Engineer: The target is the LPS-assembly lipoprotein from Xanthomonadales, with this sequence: MRRAFGATAVVLLLSAVPGVQAREAAPASRRAPTVAIVVSGDAAIAGPARAAIGAVAQQQGFRVIEGRGRLAETDTRPYARKADAVFFVDANPIGTTEVEYYGNLSTLYTAEVSLSAYRPSNGELLWSGPATSVSFSAMNAREKAEEALEPMLADVEQELRRLR

The starting minibinder is: MKELIDFIAEEVKKNGGKLTIPVLFEAVDKFLKKNPEVRKLMTKKVREKTKKELAEKLGKEFGIDPEEVIEDATIIFNILF

Modelled complex:
Amino acid sequence: MRRAFGATAVVLLLSAVPGVQAREAAPASRRAPTVAIVVSGDAAIAGPARAAIGAVAQQQGFRVIEGRGRLAETDTRPYARKADAVFFVDANPIGTTEVEYYGNLSTLYTAEVSLSAYRPSNGELLWSGPATSVSFSAMNAREKAEEALEPMLADVEQELRRLR
Amino acid sequence: MKELIDFIAEEVKKNGGKLTIPVLFEAVDKFLKKNPEVRKLMTKKVREKTKKELAEKLGKEFGIDPEEVIEDATIIFNILF
Repeated sequence: MRRAFGATAVVLLLSAVPGVQAREAAPASRRAPTVAIVVSGDAAIAGPARAAIGAVAQQQGFRVIEGRGRLAETDTRPYARKADAVFFVDANPIGTTEVEYYGNLSTLYTAEVSLSAYRPSNGELLWSGPATSVSFSAMNAREKAEEALEPMLADVEQELRRLR
Repeated sequence: MKELIDFIAEEVKKNGGKLTIPVLFEAVDKFLKKNPEVRKLMTKKVREKTKKELAEKLGKEFGIDPEEVIEDATIIFNILF
């Protein structure tokens, strides 16, 4: 797929006869390729997930728009004229386990992380990955979020290549 | 990770050959305090290998069900690593 957005070129034309006409066409206006990353659910997972996907997009020359949504909600309309793709990242909390150790309490959180990509101009699903569970504590949420996303980043990169 | 596995086995031995969540938690926490660099070495792949090796050692030395070792180690490793 070519970059479909911003491919409008106004070439000019001046056919000025006795005057000066500014016939220099406006430079072909190309919006930088842009993706939106919309996260929902557990905040400890959502931030690192957005950062990991954003880094891949920026490495490929995309501008990144950040957003926040609701779990399982794929509303692309706010991005219809702003982005070439929208990635939805759901970090759905699905459980906790408490572990007591010598009078101290530690909590293990579990979230189901899923990722999908849509074309916002028409709502078309471009790609959807399998949901992955991640278990984490207050001490390691960032690292565990990065771990959970690592297998998906190759797919994100591939989808971004298709959009250029 | 042989050093961590050996340390855990010694703590289980001190606990009469019985693995419990508190014994495992304390053993791993103590080891990390003495060897903080281990936290960065415990990637996902290393954690999976370490759990399997721990289950083999505790099964051989104390007769502990390997599935119970893996289950307990998974909880503790996900909290501490």

Analyst: All structures and binding outcomes here are computed predictions, with no measurements behind them.

Engineer: The first mutant is I21->V + L80->K. Binder I21, in helix 2, rests against target V99, while L80, in helix 5, grazes target M139 and N140. How does it fare?

Analyst: Predicted binding is greatly reduced, and the binder has no reliable placement. Shortening one hydrophobic side chain and replacing another with a charge may both cost nonpolar contact, but their effects can't be separated.

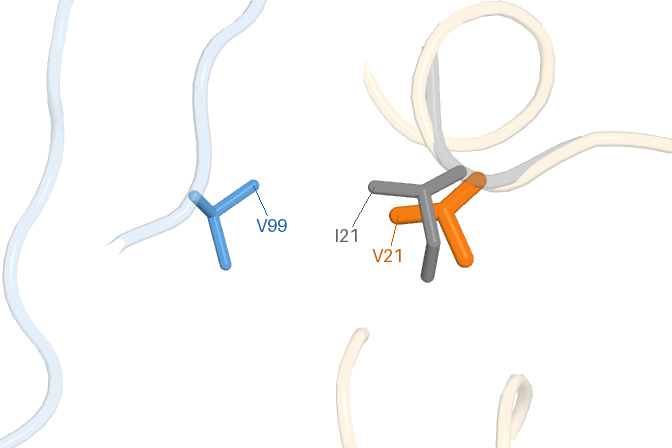
I21->V near target V99, overlaid on the earlier pose, with the old side chain gray, the new one orange and target residues blue. These views use one predicted model apiece and draw its polar contacts as dashes; the description keeps to bonds found in a majority of the models.

Engineer: What about R39->F? This helix 3 arginine only brushes target M139.

Analyst: It ranks far lower than the starting design, which remains the incumbent. No dependable complex emerges, and so faint an original contact doesn't explain why.

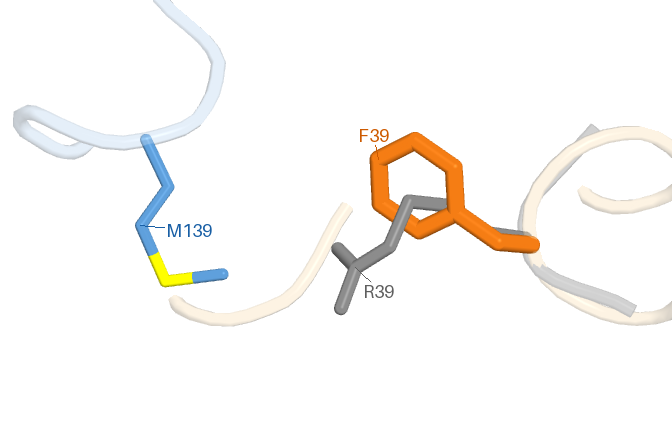
R39->F beside target M139, overlaid on the earlier pose.

Engineer: Binder F25, in helix 2, lies against target strand residues V99, Y101 and S106. What does F25->T do?

Analyst: It sharply reduces predicted binding and leaves the docking uncertain. Threonine probably covers too little of that patch, with nothing in this design to make up for the missing ring.

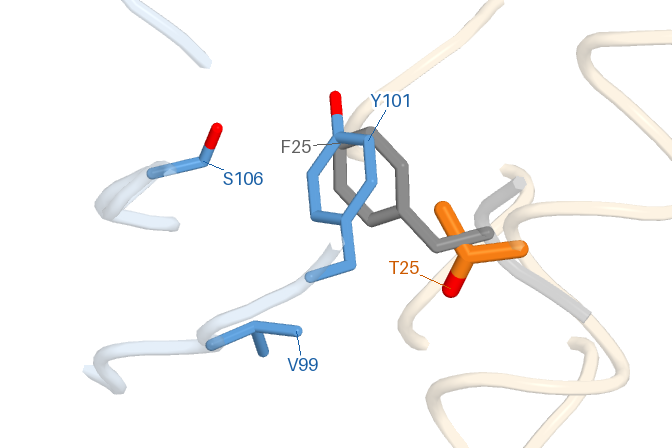
F25->T with target V99, Y101 and S106.

Engineer: Take K44->L + R47->V, in helix 4. K44 skims target E147, and R47 forms a salt bridge with it while sitting near the like charge of target K144.

Analyst: This mutant ranks far lower, with no trustworthy pose. Losing the attraction to E147 may outweigh any relief from repulsion, though neither mutation is tested alone.

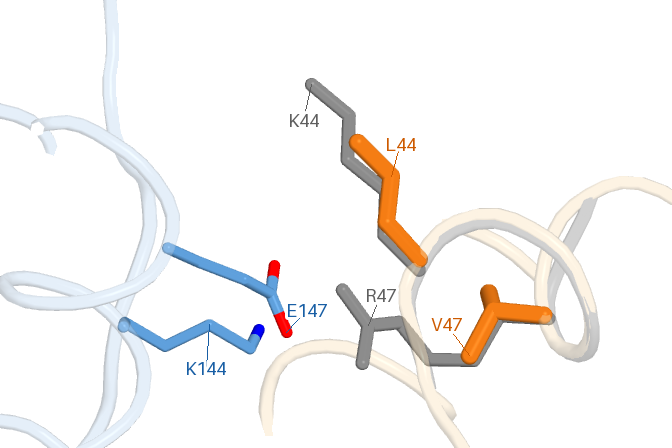
K44->L + R47->V near target K144 and E147, overlaid on the earlier pose.

Engineer: And I79->Y? In helix 5, I79 nestles against target V99, S106 and L108 and has a backbone hydrogen bond with target S137.

Analyst: Predicted binding is heavily reduced, and the binder can't be placed with confidence. The larger, more polar tyrosine may be hard to seat among this design's other contacts.

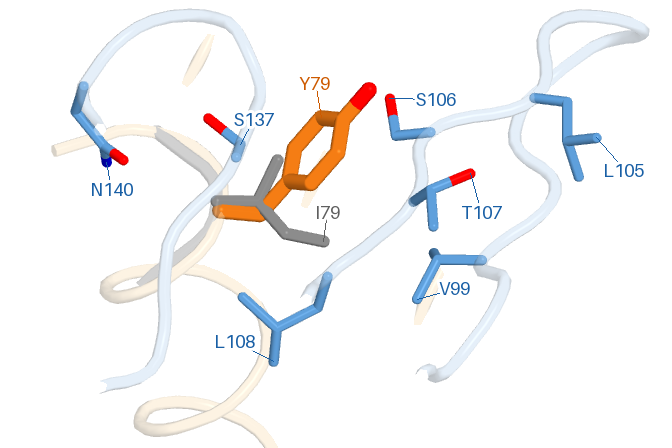
I79->Y overlaid on the earlier pose, with target residues including V99, S106, L108 and S137.

Engineer: How about I21->Q, at the binder residue that leans on target V99?

Analyst: It falls far below the incumbent, without a settled pose. Valine here was also part of a poor mutant, so the starting interface may depend on isoleucine's hydrophobic contact.

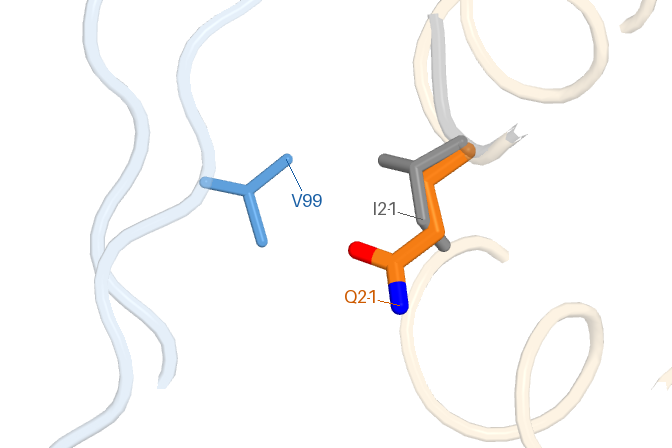
I21->Q beside target V99, overlaid on the earlier pose.

Engineer: Next is R47->W + F81->E. Binder R47 pairs with target E147, and the terminal F81 lightly touches target N140 and K144.

Analyst: The pair ranks much lower and gives no convincing complex. Tryptophan can't keep the salt bridge, and glutamate puts a charge in place of an aromatic ring. Either could be responsible.

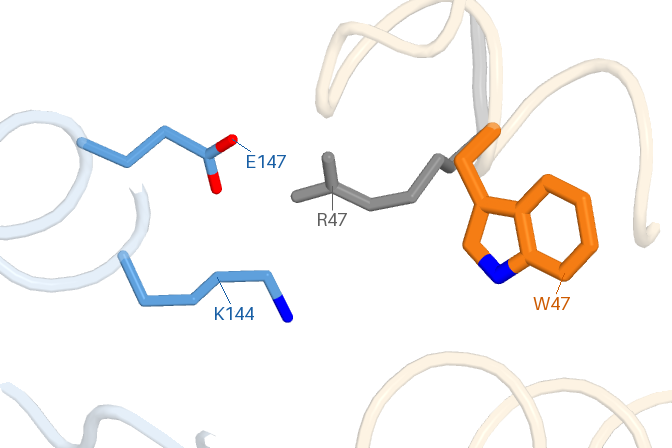
R47->W near target K144 and E147, overlaid on the earlier pose.

Engineer: What happens with N78->D + I79->Y? Binder N78 contacts target L108 and S135, with a hydrogen bond to K144 and a backbone one to N140. Binder I79 sits on target V99, S106 and L108.

Analyst: Predicted binding is improved, and this becomes the incumbent. D78 keeps those neighbours and now forms a salt bridge with target K144. Y79 extends onto target Y101, T107, S137 and M139, hydrogen bonds to Y101 and S106, and makes backbone bonds with S137 and N140.

Helix 2 adjusts too. Binder P22 meets target E100, binder D29 bonds to target Y102, binder E26 shifts its bond to that tyrosine's backbone, and binder F25 leaves target S106. Since tyrosine alone fared badly, the new charge pair plausibly anchors helix 5 where the ring can fit.

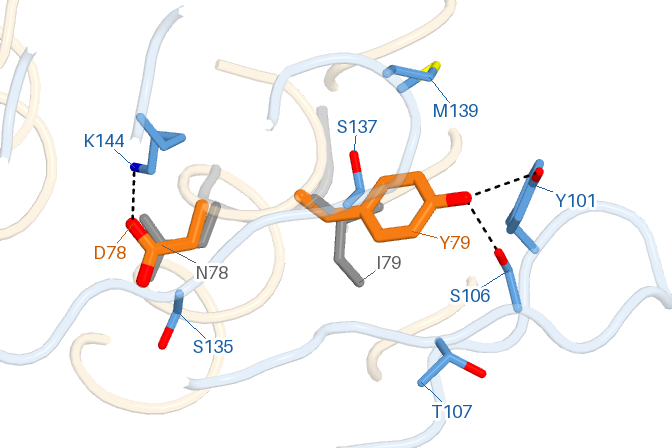
N78->D + I79->Y with target Y101, S106, T107, S135, S137, M139 and K144.

Engineer: On that incumbent, what does I21->Q do? Binder I21 now only grazes target V99 and E100.

Analyst: It ranks higher and is carried forward. Q21 makes just glancing contact with target E98, V99 and E100, which doesn't explain the gain. With the isoleucine no longer closely packed, a polar residue may suit this edge, although the same mutation hurt the starting design.

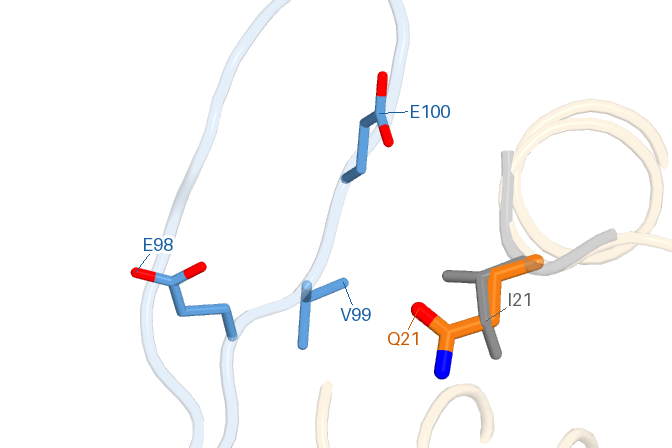
I21->Q with target E98, V99 and E100.

Engineer: Then D78->T, at the binder residue that pairs with target K144 and contacts L108, S135 and N140?

Analyst: Predicted binding is greatly reduced. The binder adopts a different pose, with T78 against target P93. A neutral threonine can't form the salt bridge, which probably helped hold the helix in place.

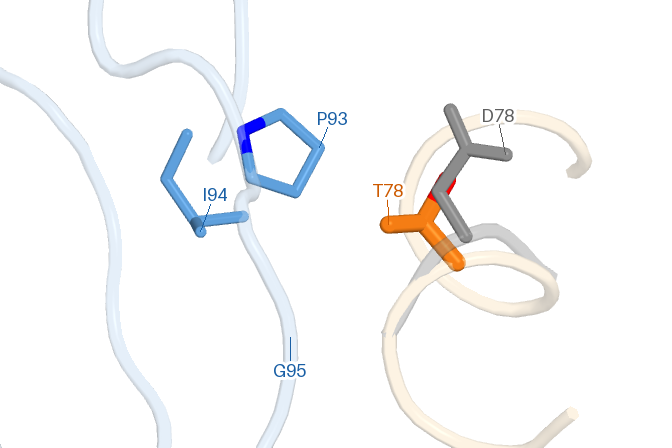
D78->T with target P93, I94 and G95, the old binder overlaid on the new pose.

Engineer: D78->N puts the starting residue back opposite target K144. How does that compare?

Analyst: It ranks far lower, and the placement becomes unreliable. Asparagine is about the size of aspartate but neutral, so the charge is the likely requirement. Both designs combining binder N78 with Y79 fare poorly.

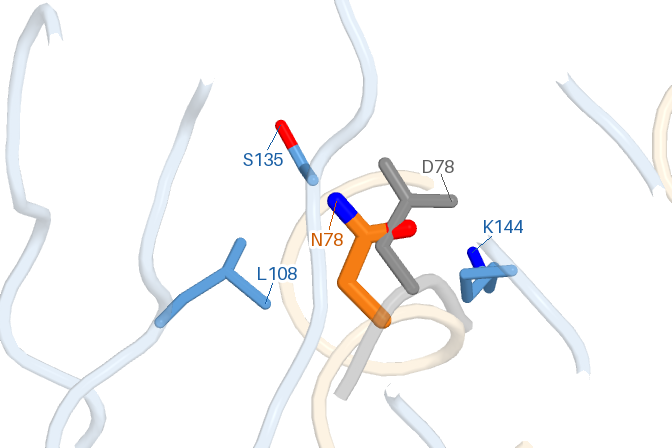
D78->N near target L108, S135 and K144, overlaid on the earlier pose.

Engineer: Consider K44->G + R47->F. Binder K44 now lies against target E147, and R47 still has its salt bridge there.

Analyst: Predicted binding drops steeply, with no clear docking arrangement. Two positive charges facing E147 are again removed, and glycine may also loosen helix 4.

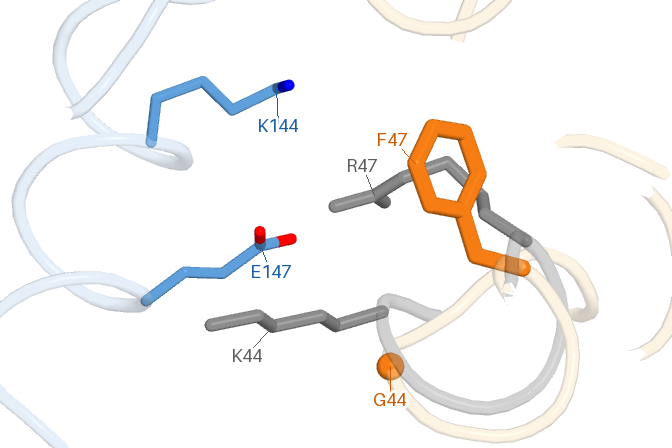
K44->G + R47->F near target K144 and E147, overlaid on the earlier pose.

Engineer: What of R47->E + D78->W? These binder residues pair with target E147 and K144, respectively.

Analyst: That mutant ranks far below the incumbent and lacks a credible pose. Neither original salt bridge can survive. Glutamate may repel E147 and tryptophan may crowd the target's strands, but their shares of the loss are unknown.

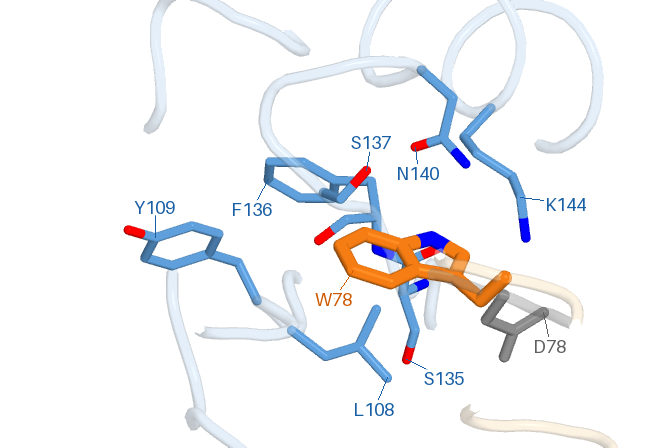
D78->W overlaid on the earlier pose, with target residues including L108, S135, N140 and K144.

Engineer: Binder F25 currently contacts target V99, Y101 and Y102. What comes of F25->Y?

Analyst: A large reduction in predicted binding, and an uncertain pose. Only a hydroxyl is added, so there may be no room or hydrogen-bond partner for it at the ring's tip.

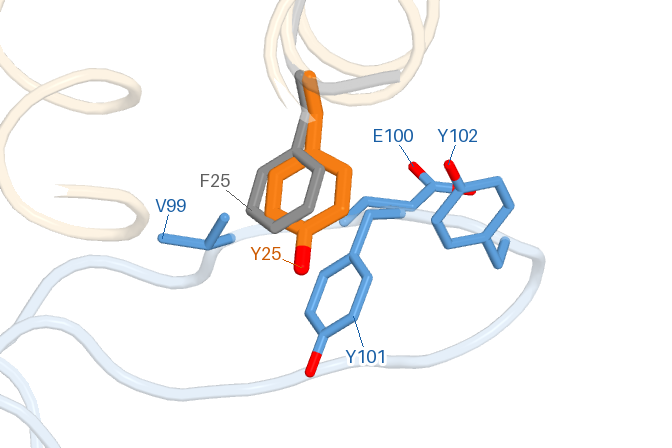
F25->Y with target V99, E100, Y101 and Y102, overlaid on the earlier pose.

Engineer: Also in helix 2, there's E26->V + K30->D. E26 rests on target Y102 and hydrogen bonds to its backbone, while K30 just reaches that residue.

Analyst: It ranks much lower. Neither new residue keeps a consistent target contact, and binder D29 loses its packing against Y102. Valine is a poorer helix former, and aspartate reverses a charge right beside D29, so either might disturb the hold on this target loop.

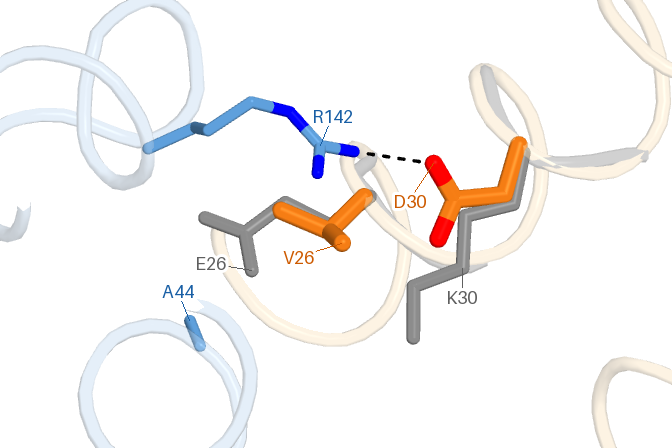
E26->V + K30->D with target A44 and R142, the old binder overlaid on the new pose.

Engineer: How does F25->T + L80->F do? Binder F25 sits against target V99, Y101 and Y102, and L80 has only a faint contact with target N140.

Analyst: Predicted binding is improved, and both mutations join the incumbent. T25 contacts target Y101, while F80 settles against Y101 and M139. Binder D29 gains packing and a hydrogen bond with Y101, though binder E26 loses its bond to the Y102 backbone and binder Y79 leaves target L108.

Threonine alone hurt the starting design, so F80 may supply the aromatic contact surrendered at position 25. Other positions have changed since then, however, so that compensation is only an inference.

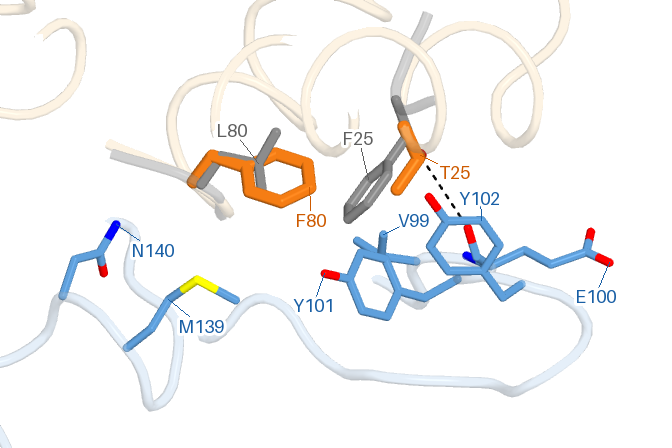
F25->T + L80->F with target V99, E100, Y101, Y102, M139 and N140.

Engineer: And F81->H, at the binder's end, where the ring brushes target N140 and K144?

Analyst: The mutant ranks far lower, with no secure placement. Those light contacts don't account for it. Phenylalanine might support the binder's own fold in a way the more polar histidine can't.

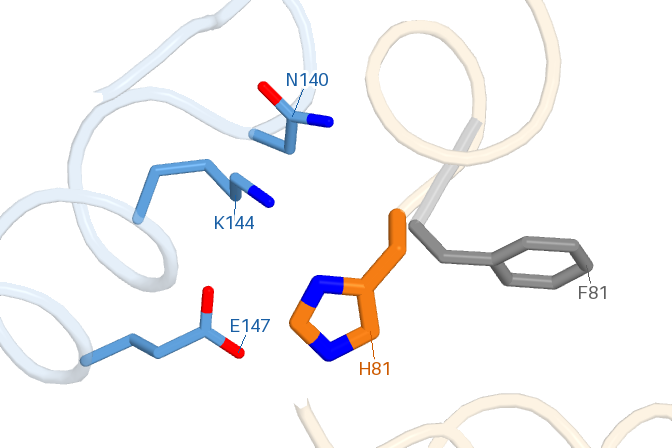
F81->H with target N140, K144 and E147.

Engineer: What about R39->F + T43->R? Neither R39, in helix 3, nor T43, in the following loop, has a stable target contact in the incumbent.

Analyst: It ranks higher and becomes the incumbent. F39 lies against target N140 and E143, and R43 forms a salt bridge with target E147. Backbone hydrogen bonds also appear between binder K44 and target E147, and between binder D78 and target K144. Together the mutations seem to extend the interface along the target's helix. R39->F alone hurt the starting design, so it may need R43 or the intervening changes.

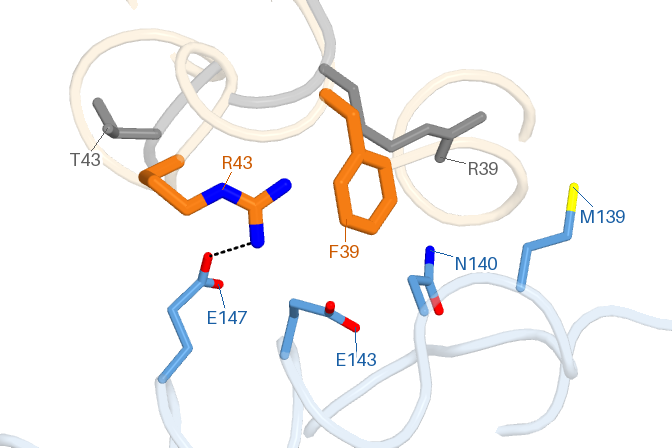
R39->F + T43->R with target M139, N140, E143 and E147.

Engineer: Which design is best overall?

Analyst: This one, carrying I21->Q + F25->T + R39->F + T43->R + N78->D + I79->Y + L80->F. It ranks far higher than the start, and its interface is confidently predicted. Its sequence is: MKELIDFIAEEVKKNGGKLTQPVLTEAVDKFLKKNPEVFKLMRKKVREKTKKELAEKLGKEFGIDPEEVIEDATIIFDYFF

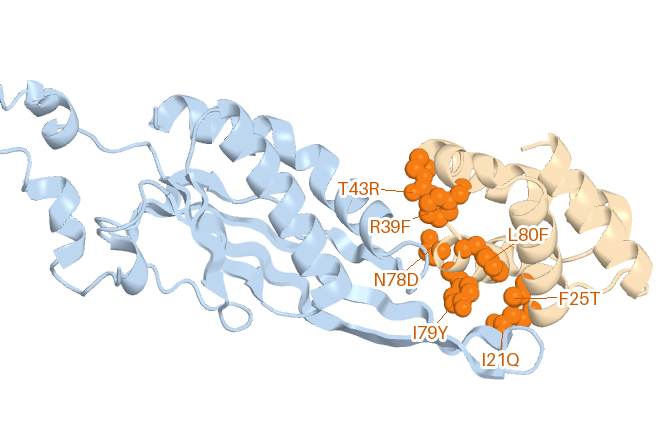
The whole final complex, with the target pale blue, the binder pale orange and side chains that differ from the start as orange spheres.

Engineer: So what does this target want from a binder?

Analyst: The predictions favor an anchor in helix 5: aspartate at 78 to pair with target K144, tyrosine at 79 across target V99, S106, T107, S137 and M139, and phenylalanine at 80 against target Y101 and M139.

With those in place, they favor polar side chains on helix 2. In the final complex, binder Q21 and T25 hydrogen bond to the backbone of target E100, binder D29 bonds to target Y101 and Y102, and binder E26 rests on Y102. Target E147 is best met by positive residues at binder positions 43, 44 and 47, with phenylalanine at 39 covering target N140 and E143 nearby.

They disfavor neutralizing binder D78 beside Y79, tyrosine at 25 and polar replacements for F81. Judging from paired mutations, it is also best to keep binder R47 and the E26 and K30 pair. The choices at 21, 25, 39 and 79 depend on their company: each reduces predicted binding when made alone in the starting design, yet all belong to the best one.